# A helical minibinder for a DUF3540 domain

## The site

How can a small helical protein cover a surface that mixes hydrophobic side chains with backbone groups in need of hydrogen-bond partners? This is the problem posed by a DUF3540 domain-containing protein from *Thiocapsa roseopersicina*. All structures and binding outcomes here come from computation, not experiment.

Target sequence: MQTSNAAFHPMEADHSLYLGPGRVVAVTPAKLKIAVTEQCEWAQLALGYPYRARIGDTVLAIAQNGSWYVIGVLSGNGDTVLSVPGDLKLSAPRGRIDLVAAKGMRLRSPRLVIHTDAMSVIAKSIQETFEYAARTIKDAFDLRAGWIRTTVDRDFRVRADRIVQRAQDEVKLDGRKIHLG

Starting binder: GSSEIRILRAAVLHLEFQFSMSGREFLKQAEAALKILARLAKKNNDDYSYDEAQKLLERLKKRSR

Folding the sequences together gives this model.
Amino acid sequence: MQTSNAAFHPMEADHSLYLGPGRVVAVTPAKLKIAVTEQCEWAQLALGYPYRARIGDTVLAIAQNGSWYVIGVLSGNGDTVLSVPGDLKLSAPRGRIDLVAAKGMRLRSPRLVIHTDAMSVIAKSIQETFEYAARTIKDAFDLRAGWIRTTVDRDFRVRADRIVQRAQDEVKLDGRKIHLG
Amino acid sequence: GSSEIRILRAAVLHLEFQFSMSGREFLKQAEAALKILARLAKKNNDDYSYDEAQKLLERLKKRSR
Repeated sequence: MQTSNAAFHPMEADHSLYLGPGRVVAVTPAKLKIAVTEQCEWAQLALGYPYRARIGDTVLAIAQNGSWYVIGVLSGNGDTVLSVPGDLKLSAPRGRIDLVAAKGMRLRSPRLVIHTDAMSVIAKSIQETFEYAARTIKDAFDLRAGWIRTTVDRDFRVRADRIVQRAQDEVKLDGRKIHLG
Repeated sequence: GSSEIRILRAAVLHLEFQFSMSGREFLKQAEAALKILARLAKKNNDDYSYDEAQKLLERLKKRSR
């Protein structure tokens, strides 16, 4: 049963040309067997990333004179894995990079460096856990929240030329010693 | 028709995306696939896809050196 992808229609070839979808029906380490229209063909992978095909995946296939190539993955149940034995660089020196995922994103590394002129984070929630954290802000730090709770096991130290604290109801200071002056 | 041109443009995008990847086996298959794409584009009078396929073929030859 052919599942229609509204973006793609097969181009039937004169002289055995083809460009269109194929459904994976068998997988070997080097080739995929794909069902295309009314027949099956063995196709070589022409993908720049490692693809772990599974039966039932839909791929974009191109062919001439009996030579079949997979040039894309249109839909699938299998994972796509990019694994390289060395360094990987992703670069768009005159463009942008968009990362989009419907179900989630994970970044895992012993080191992460973000260097940018501007950074914006928009989320319904954020959770951070650090053994050590340092934040340096040269101009202004503006914080607005419905409530704030700060718990410090040892010293809580604040230094400024001026400190202003206001509450509509109460400011409470409690300690064994309070030094003013 | 317009459906043929749309799938040709999709093929260009898929092949262009893969040029950030490396591998000797990819280079051989990519060259073959791009030649077929250029032929299909010419048959369908899609000058844009033909030109893009030729640009990718030239980039591929530079990478294979």

The 65-residue binder engages the target through two helices and their connecting loop. Helix 1 runs from target Phe8 and Met11 to the loop around target Gly48, while helix 2 crosses strands bearing target Leu17, Ile62 and Tyr69. Every mutation is made in the binder, on the best design so far, and judged against it.

## Around target Tyr69 and Gly48

With proline in place of Ala32, the predicted interaction is strengthened, and the mutation is kept. Both residues rest against target Tyr69, and binder Leu37 now reaches target Ile62. Proline may suit the start of helix 2, fixing the backbone while offering its ring to the tyrosine.

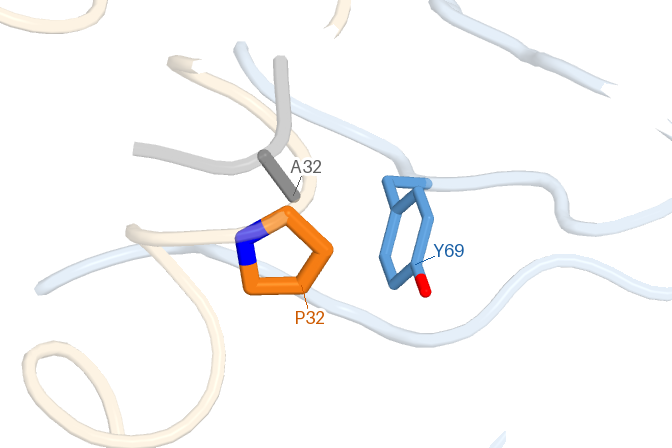
Proline in place of Ala32 beside target Tyr69, with the old side chain gray, the new one orange and target residues blue. Dashes in these pictures mark polar contacts in a single prediction; the text goes by what most predictions agree on, which may be fewer bonds.

The next design has valine in place of both Gln18 and Ser22, and predicted binding drops sharply, leaving no reliable placement on the target. Gln18 hydrogen-bonds to the backbone of target Gly48 and Ile71, which a valine side chain cannot do, while Ser22 only grazes target Pro85. Either mutation could be responsible.

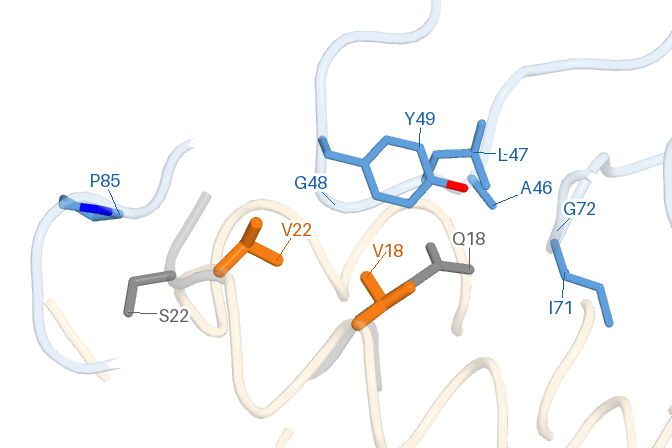
Valines in place of Gln18 and Ser22, overlaid on the earlier pose near target Gly48, Ile71 and Pro85.

For valine in place of both Leu8 and Ser22, the computed verdict is strongly unfavorable, again without a trustworthy pose. Leu8 covers target Met11 and Leu19, which a shorter side chain may not reach. Suspicion falls on the shared Val22, whose branching suits helices poorly, but it is never tested alone.

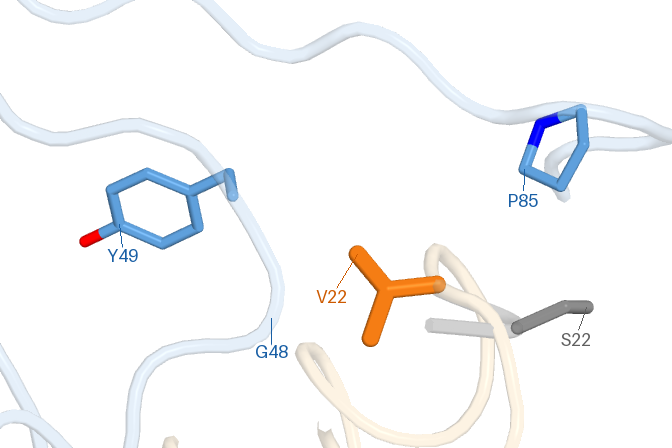
Valine in place of Ser22, overlaid on the earlier pose near target Gly48, Tyr49 and Pro85.

Given asparagine in place of Gln18, the best design so far is outperformed in the prediction, and the mutation is carried forward. The shorter amide retains the hydrogen bonds to target Gly48 and Ile71 and adds one to the backbone of target Ala46. That closer polar fit seems to outweigh binder Leu37 slipping away from target Ile62.

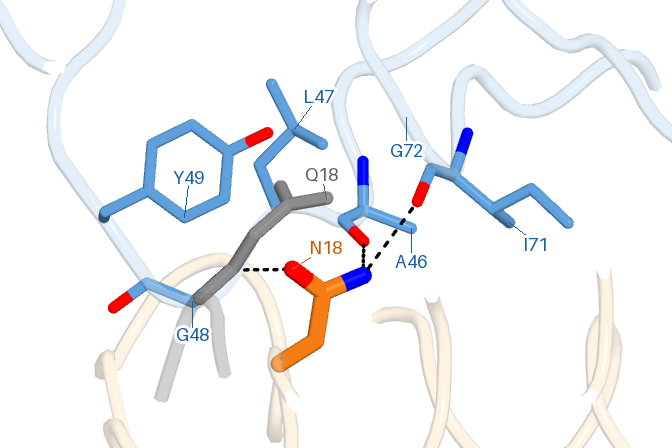
Asparagine in place of Gln18 among target Ala46, Leu47, Gly48 and Ile71.

With glutamate in place of Met21, the modelled interaction is greatly weakened. Both side chains lie against target Gly48 and Tyr49, although binder Arg39 loses target Leu17. The likely cost is shielding a carboxylate from water where the uncharged methionine sits comfortably.

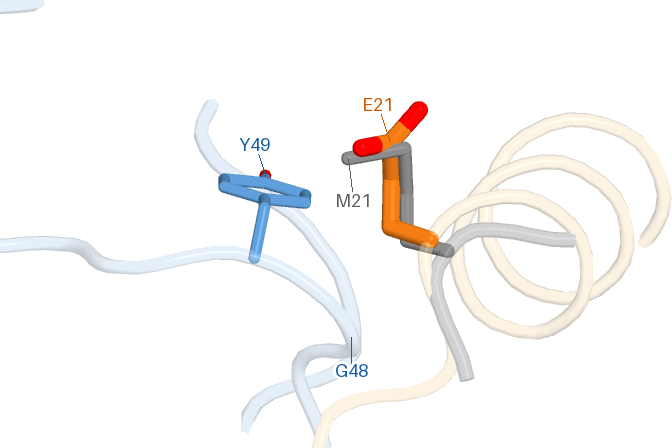
Glutamate in place of Met21 beside target Gly48 and Tyr49, with the old binder overlaid on the new pose.

## The hydrophobic face of the strands

Leucine in place of both Ile7 and His14 is predicted to reduce binding. Leu7 keeps target Met11 and Leu19 but loses target Leu60, while Leu14 meets target Leu60 and Gly72 just as histidine does. The contacts alone cannot apportion the loss.

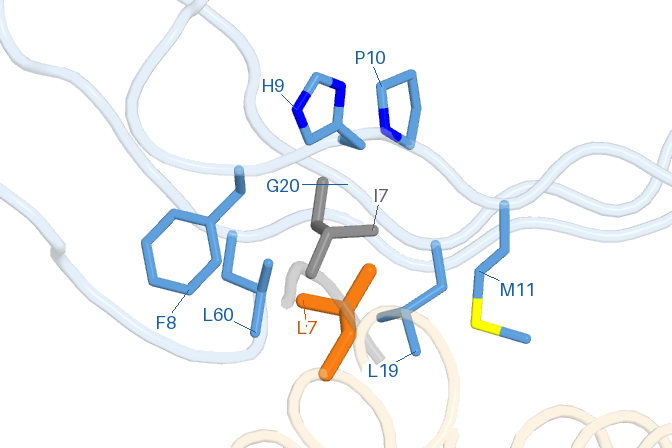
Leucine in place of Ile7 near target Met11, Leu19 and Leu60.

The computed assessment of phenylalanine in place of Ile36 is strongly unfavorable, and no dependable complex emerges. Ile36, on helix 2, nestles among target Ile62, Ala63, Gln64 and Tyr69. A rigid aromatic ring probably fits this space badly.

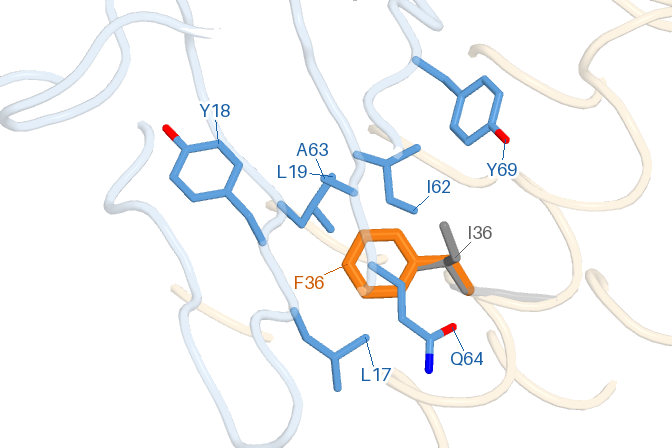
Phenylalanine in place of Ile36, overlaid on the earlier pose near target Ile62, Gln64 and Tyr69.

Methionine in place of Leu37 leaves the best design so far much the better predicted binder, and the variant's position is uncertain. Leu37 only brushes target Ile62, so its contacts do not explain the result. It may instead support the binder's own fold.

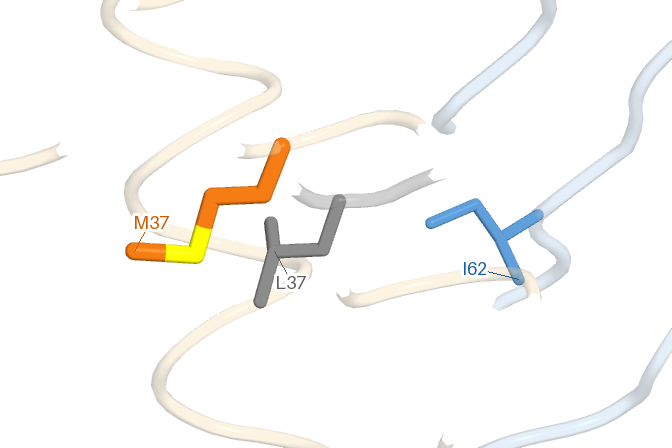
Methionine in place of Leu37, overlaid on the earlier pose beside target Ile62.

With phenylalanine in place of Ile7, the predicted interaction is roughly preserved, and isoleucine stays. The ring keeps target Leu19 and Leu60 and reaches target Gly20 and Pro21, while both it and binder Leu8 lose target Met11. One patch of contact apparently substitutes for another.

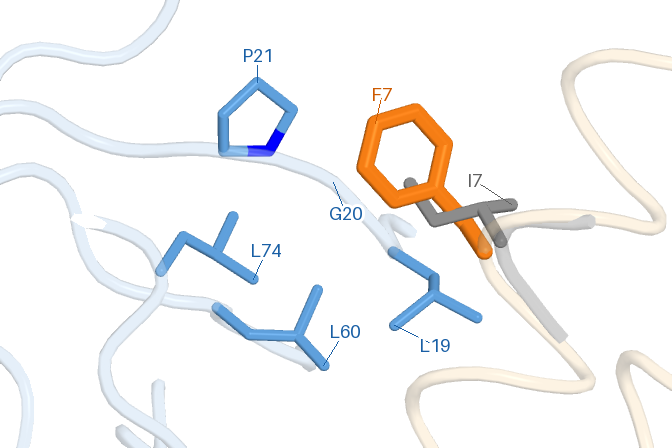
Phenylalanine in place of Ile7 near target Leu19, Gly20, Pro21 and Leu60, with the old binder overlaid on the new pose.

Tryptophan in place of Ile36 sharply reduces predicted binding. Yet it keeps isoleucine's partners, adds target Leu17 and Ser67, and hydrogen-bonds to target Gln64, while binder Gln29 loses some contact with target Gln44. As with phenylalanine, bulk may disturb the seating of helix 2; more contacts need not mean a better fit.

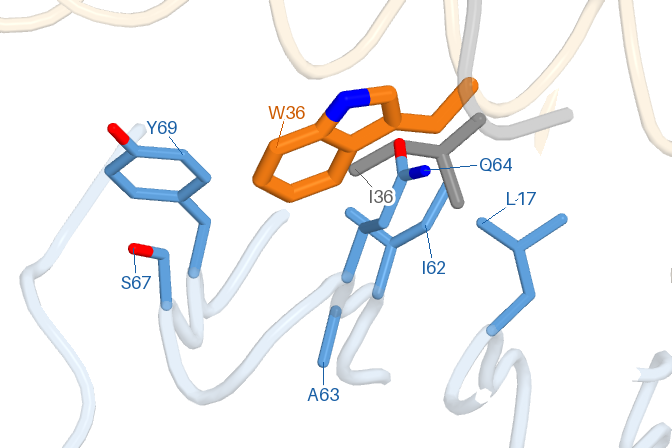
Tryptophan in place of Ile36 among target Leu17, Ile62, Gln64, Ser67 and Tyr69.

## The connecting loop and its flanking helices

Glutamine in place of Gly23 is judged highly unfavorable in the model. The backbone of this loop glycine hydrogen-bonds to that of target Gly48, whereas glutamine makes only glancing contact there. The turn may require a conformation that glycine adopts most easily.

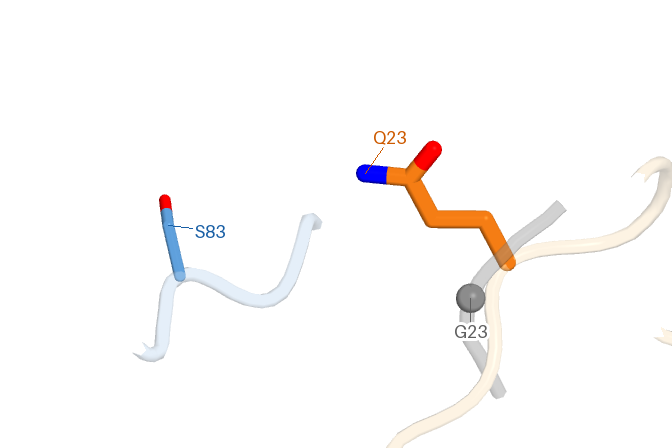
Glutamine in place of Gly23 near target Ser83, with the old binder overlaid on the new pose.

A design with serine in place of Ile7 and leucine in place of Ile36 falls far behind in predicted binding and has no convincing pose. Serine offers little to target Met11, Leu19 and Leu60, and leucine changes the shape presented to target Ile62 and Tyr69. These effects cannot be separated.

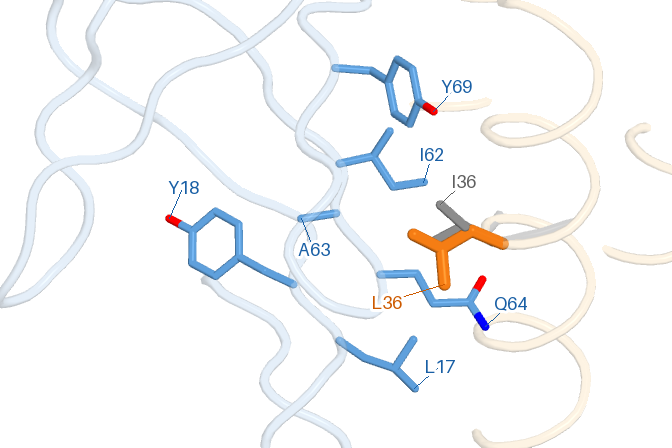
Leucine in place of Ile36 near target Ile62, Gln64 and Tyr69.

With proline in place of Lys28 and asparagine in place of Gln29, the predicted interaction is strengthened, and both are kept. Lys28 has no lasting partner, whereas proline lightly meets target residues 45 to 47 and may stiffen the loop. Asn29 stays against target Gln44, Ala46 and Tyr69 but trades a hydrogen bond with Gln44 for one to the backbone of target Leu45. Nearby, the backbone bond to target Gly48 passes from binder Gly23 to Ser22, and binder Met21 and Phe26 shed some contact. The gain belongs to the pair.

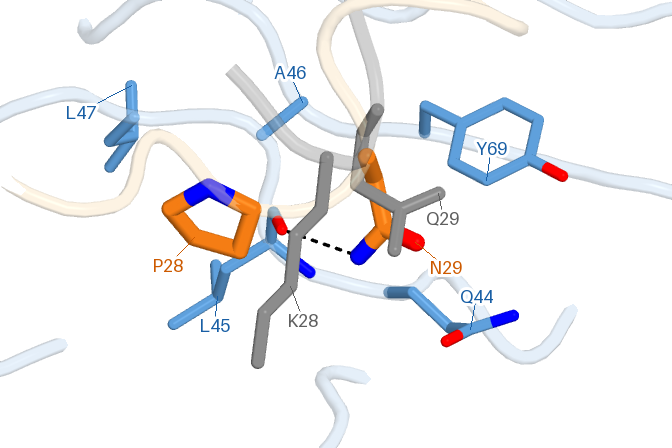
Proline in place of Lys28 and asparagine in place of Gln29 beside target Gln44, Leu45, Ala46 and Tyr69.

## The margins of the interface

Leucine in place of Met21, together with serine in place of Leu40, lowers predicted binding. Leu21 keeps target Tyr49 but misses target Leu88. Ser40 scarcely reaches target Leu17, giving up leucine's cover of target Leu19 and Ile62, and binder Ile7 loses target Leu60. Reduced hydrophobic burial at either site could be the cause.

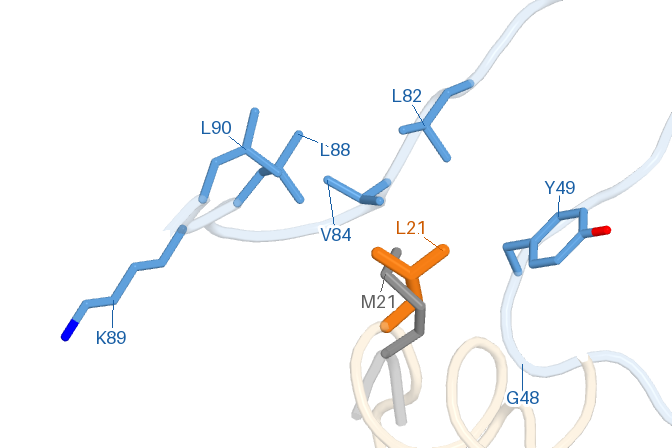
Leucine in place of Met21 near target Tyr49 and Leu88.

For leucine in place of Ile7 with alanine in place of Arg39, the computed verdict is neutral, and neither is adopted. Leu7 exchanges target Leu60 for Pro10, and Ala39 abandons arginine's contact with target Gln64. Binder Phe26 gains target Gly48 as binder Met21 loses target Leu88. Leucine's apparent tolerance here hints that replacing His14 caused the earlier loss, although the designs differ elsewhere.

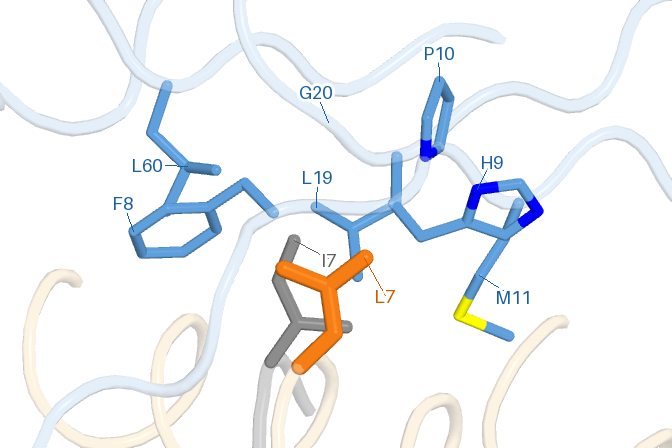
Leucine in place of Ile7 near target Phe8, Pro10, Met11 and Leu19.

With tryptophan in place of Arg6 and glutamate in place of Pro28, the best design so far remains the better predicted binder. Arg6 only skims target Ala7, while tryptophan leans on target Phe8. Glu28 loses proline's light contact with target residues 45 to 47. A looser loop could outweigh the aromatic contact, but neither mutation is isolated.

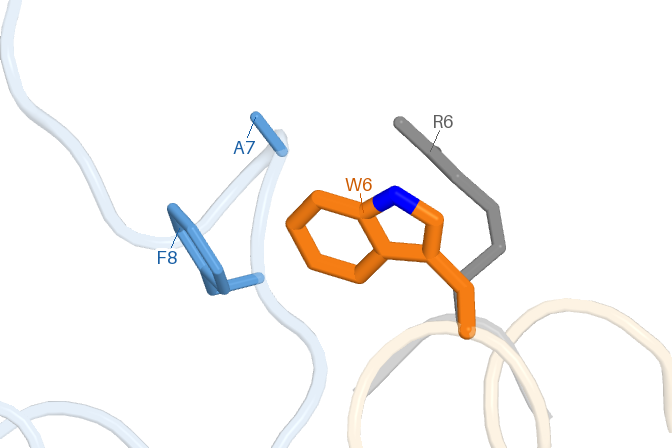
Tryptophan in place of Arg6 beside target Ala7 and Phe8.

With histidine in place of Ser22, the modelled interaction is weakened. Histidine still adjoins target Gly48, but the backbone hydrogen bond disappears. A small residue probably lets the two backbones approach, consistent with both Val22 designs.

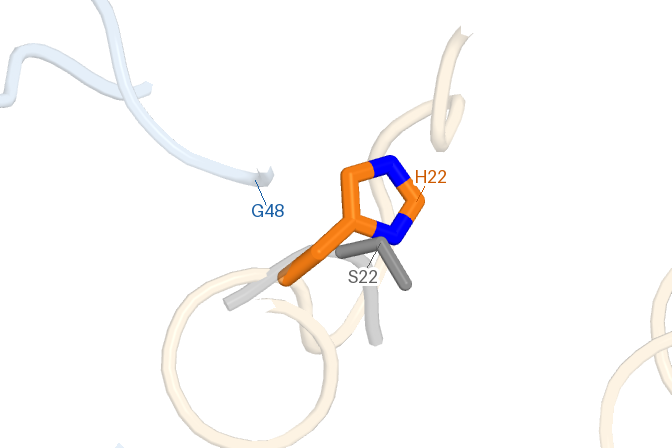
Histidine in place of Ser22 beside target Gly48.

## What the target asks of a binder

The best design overall carries Asn18, Pro28, Asn29 and Pro32. Its interface is modelled with confidence, and it is predicted to bind far better than the starting design.

Final binder: GSSEIRILRAAVLHLEFNFSMSGREFLPNAEPALKILARLAKKNNDDYSYDEAQKLLERLKKRSR

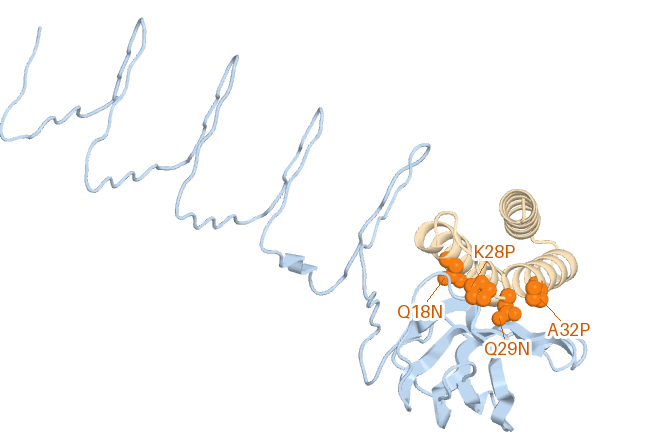
The final complex, with the target pale blue, the binder pale orange and side chains that differ from the start as orange spheres.

The predictions favor short amides facing the target's backbone: binder Asn18 for target Ala46, Gly48 and Ile71, and Asn29, introduced with Pro28, for target Leu45. They also favor Pro32 against target Tyr69, and small Ser22 and Gly23 beside target Gly48.

Hydrophobic cover comes from binder Ile36 against target Ile62 and Tyr69, Met21 against target Tyr49 and Leu88, and positions 7, 8 and 40 around target Leu19. Position 7 appears to accept several large hydrophobic side chains. Binder His14 and Leu37 are best retained, and Lys43 forms a salt bridge with target Asp14 whose value is untested.

The predictions disfavor aromatic bulk at binder position 36, negative charge at 21, methionine at 37 and larger residues at 22 or 23. Less certainly, they also disfavor serine at 7 or 40.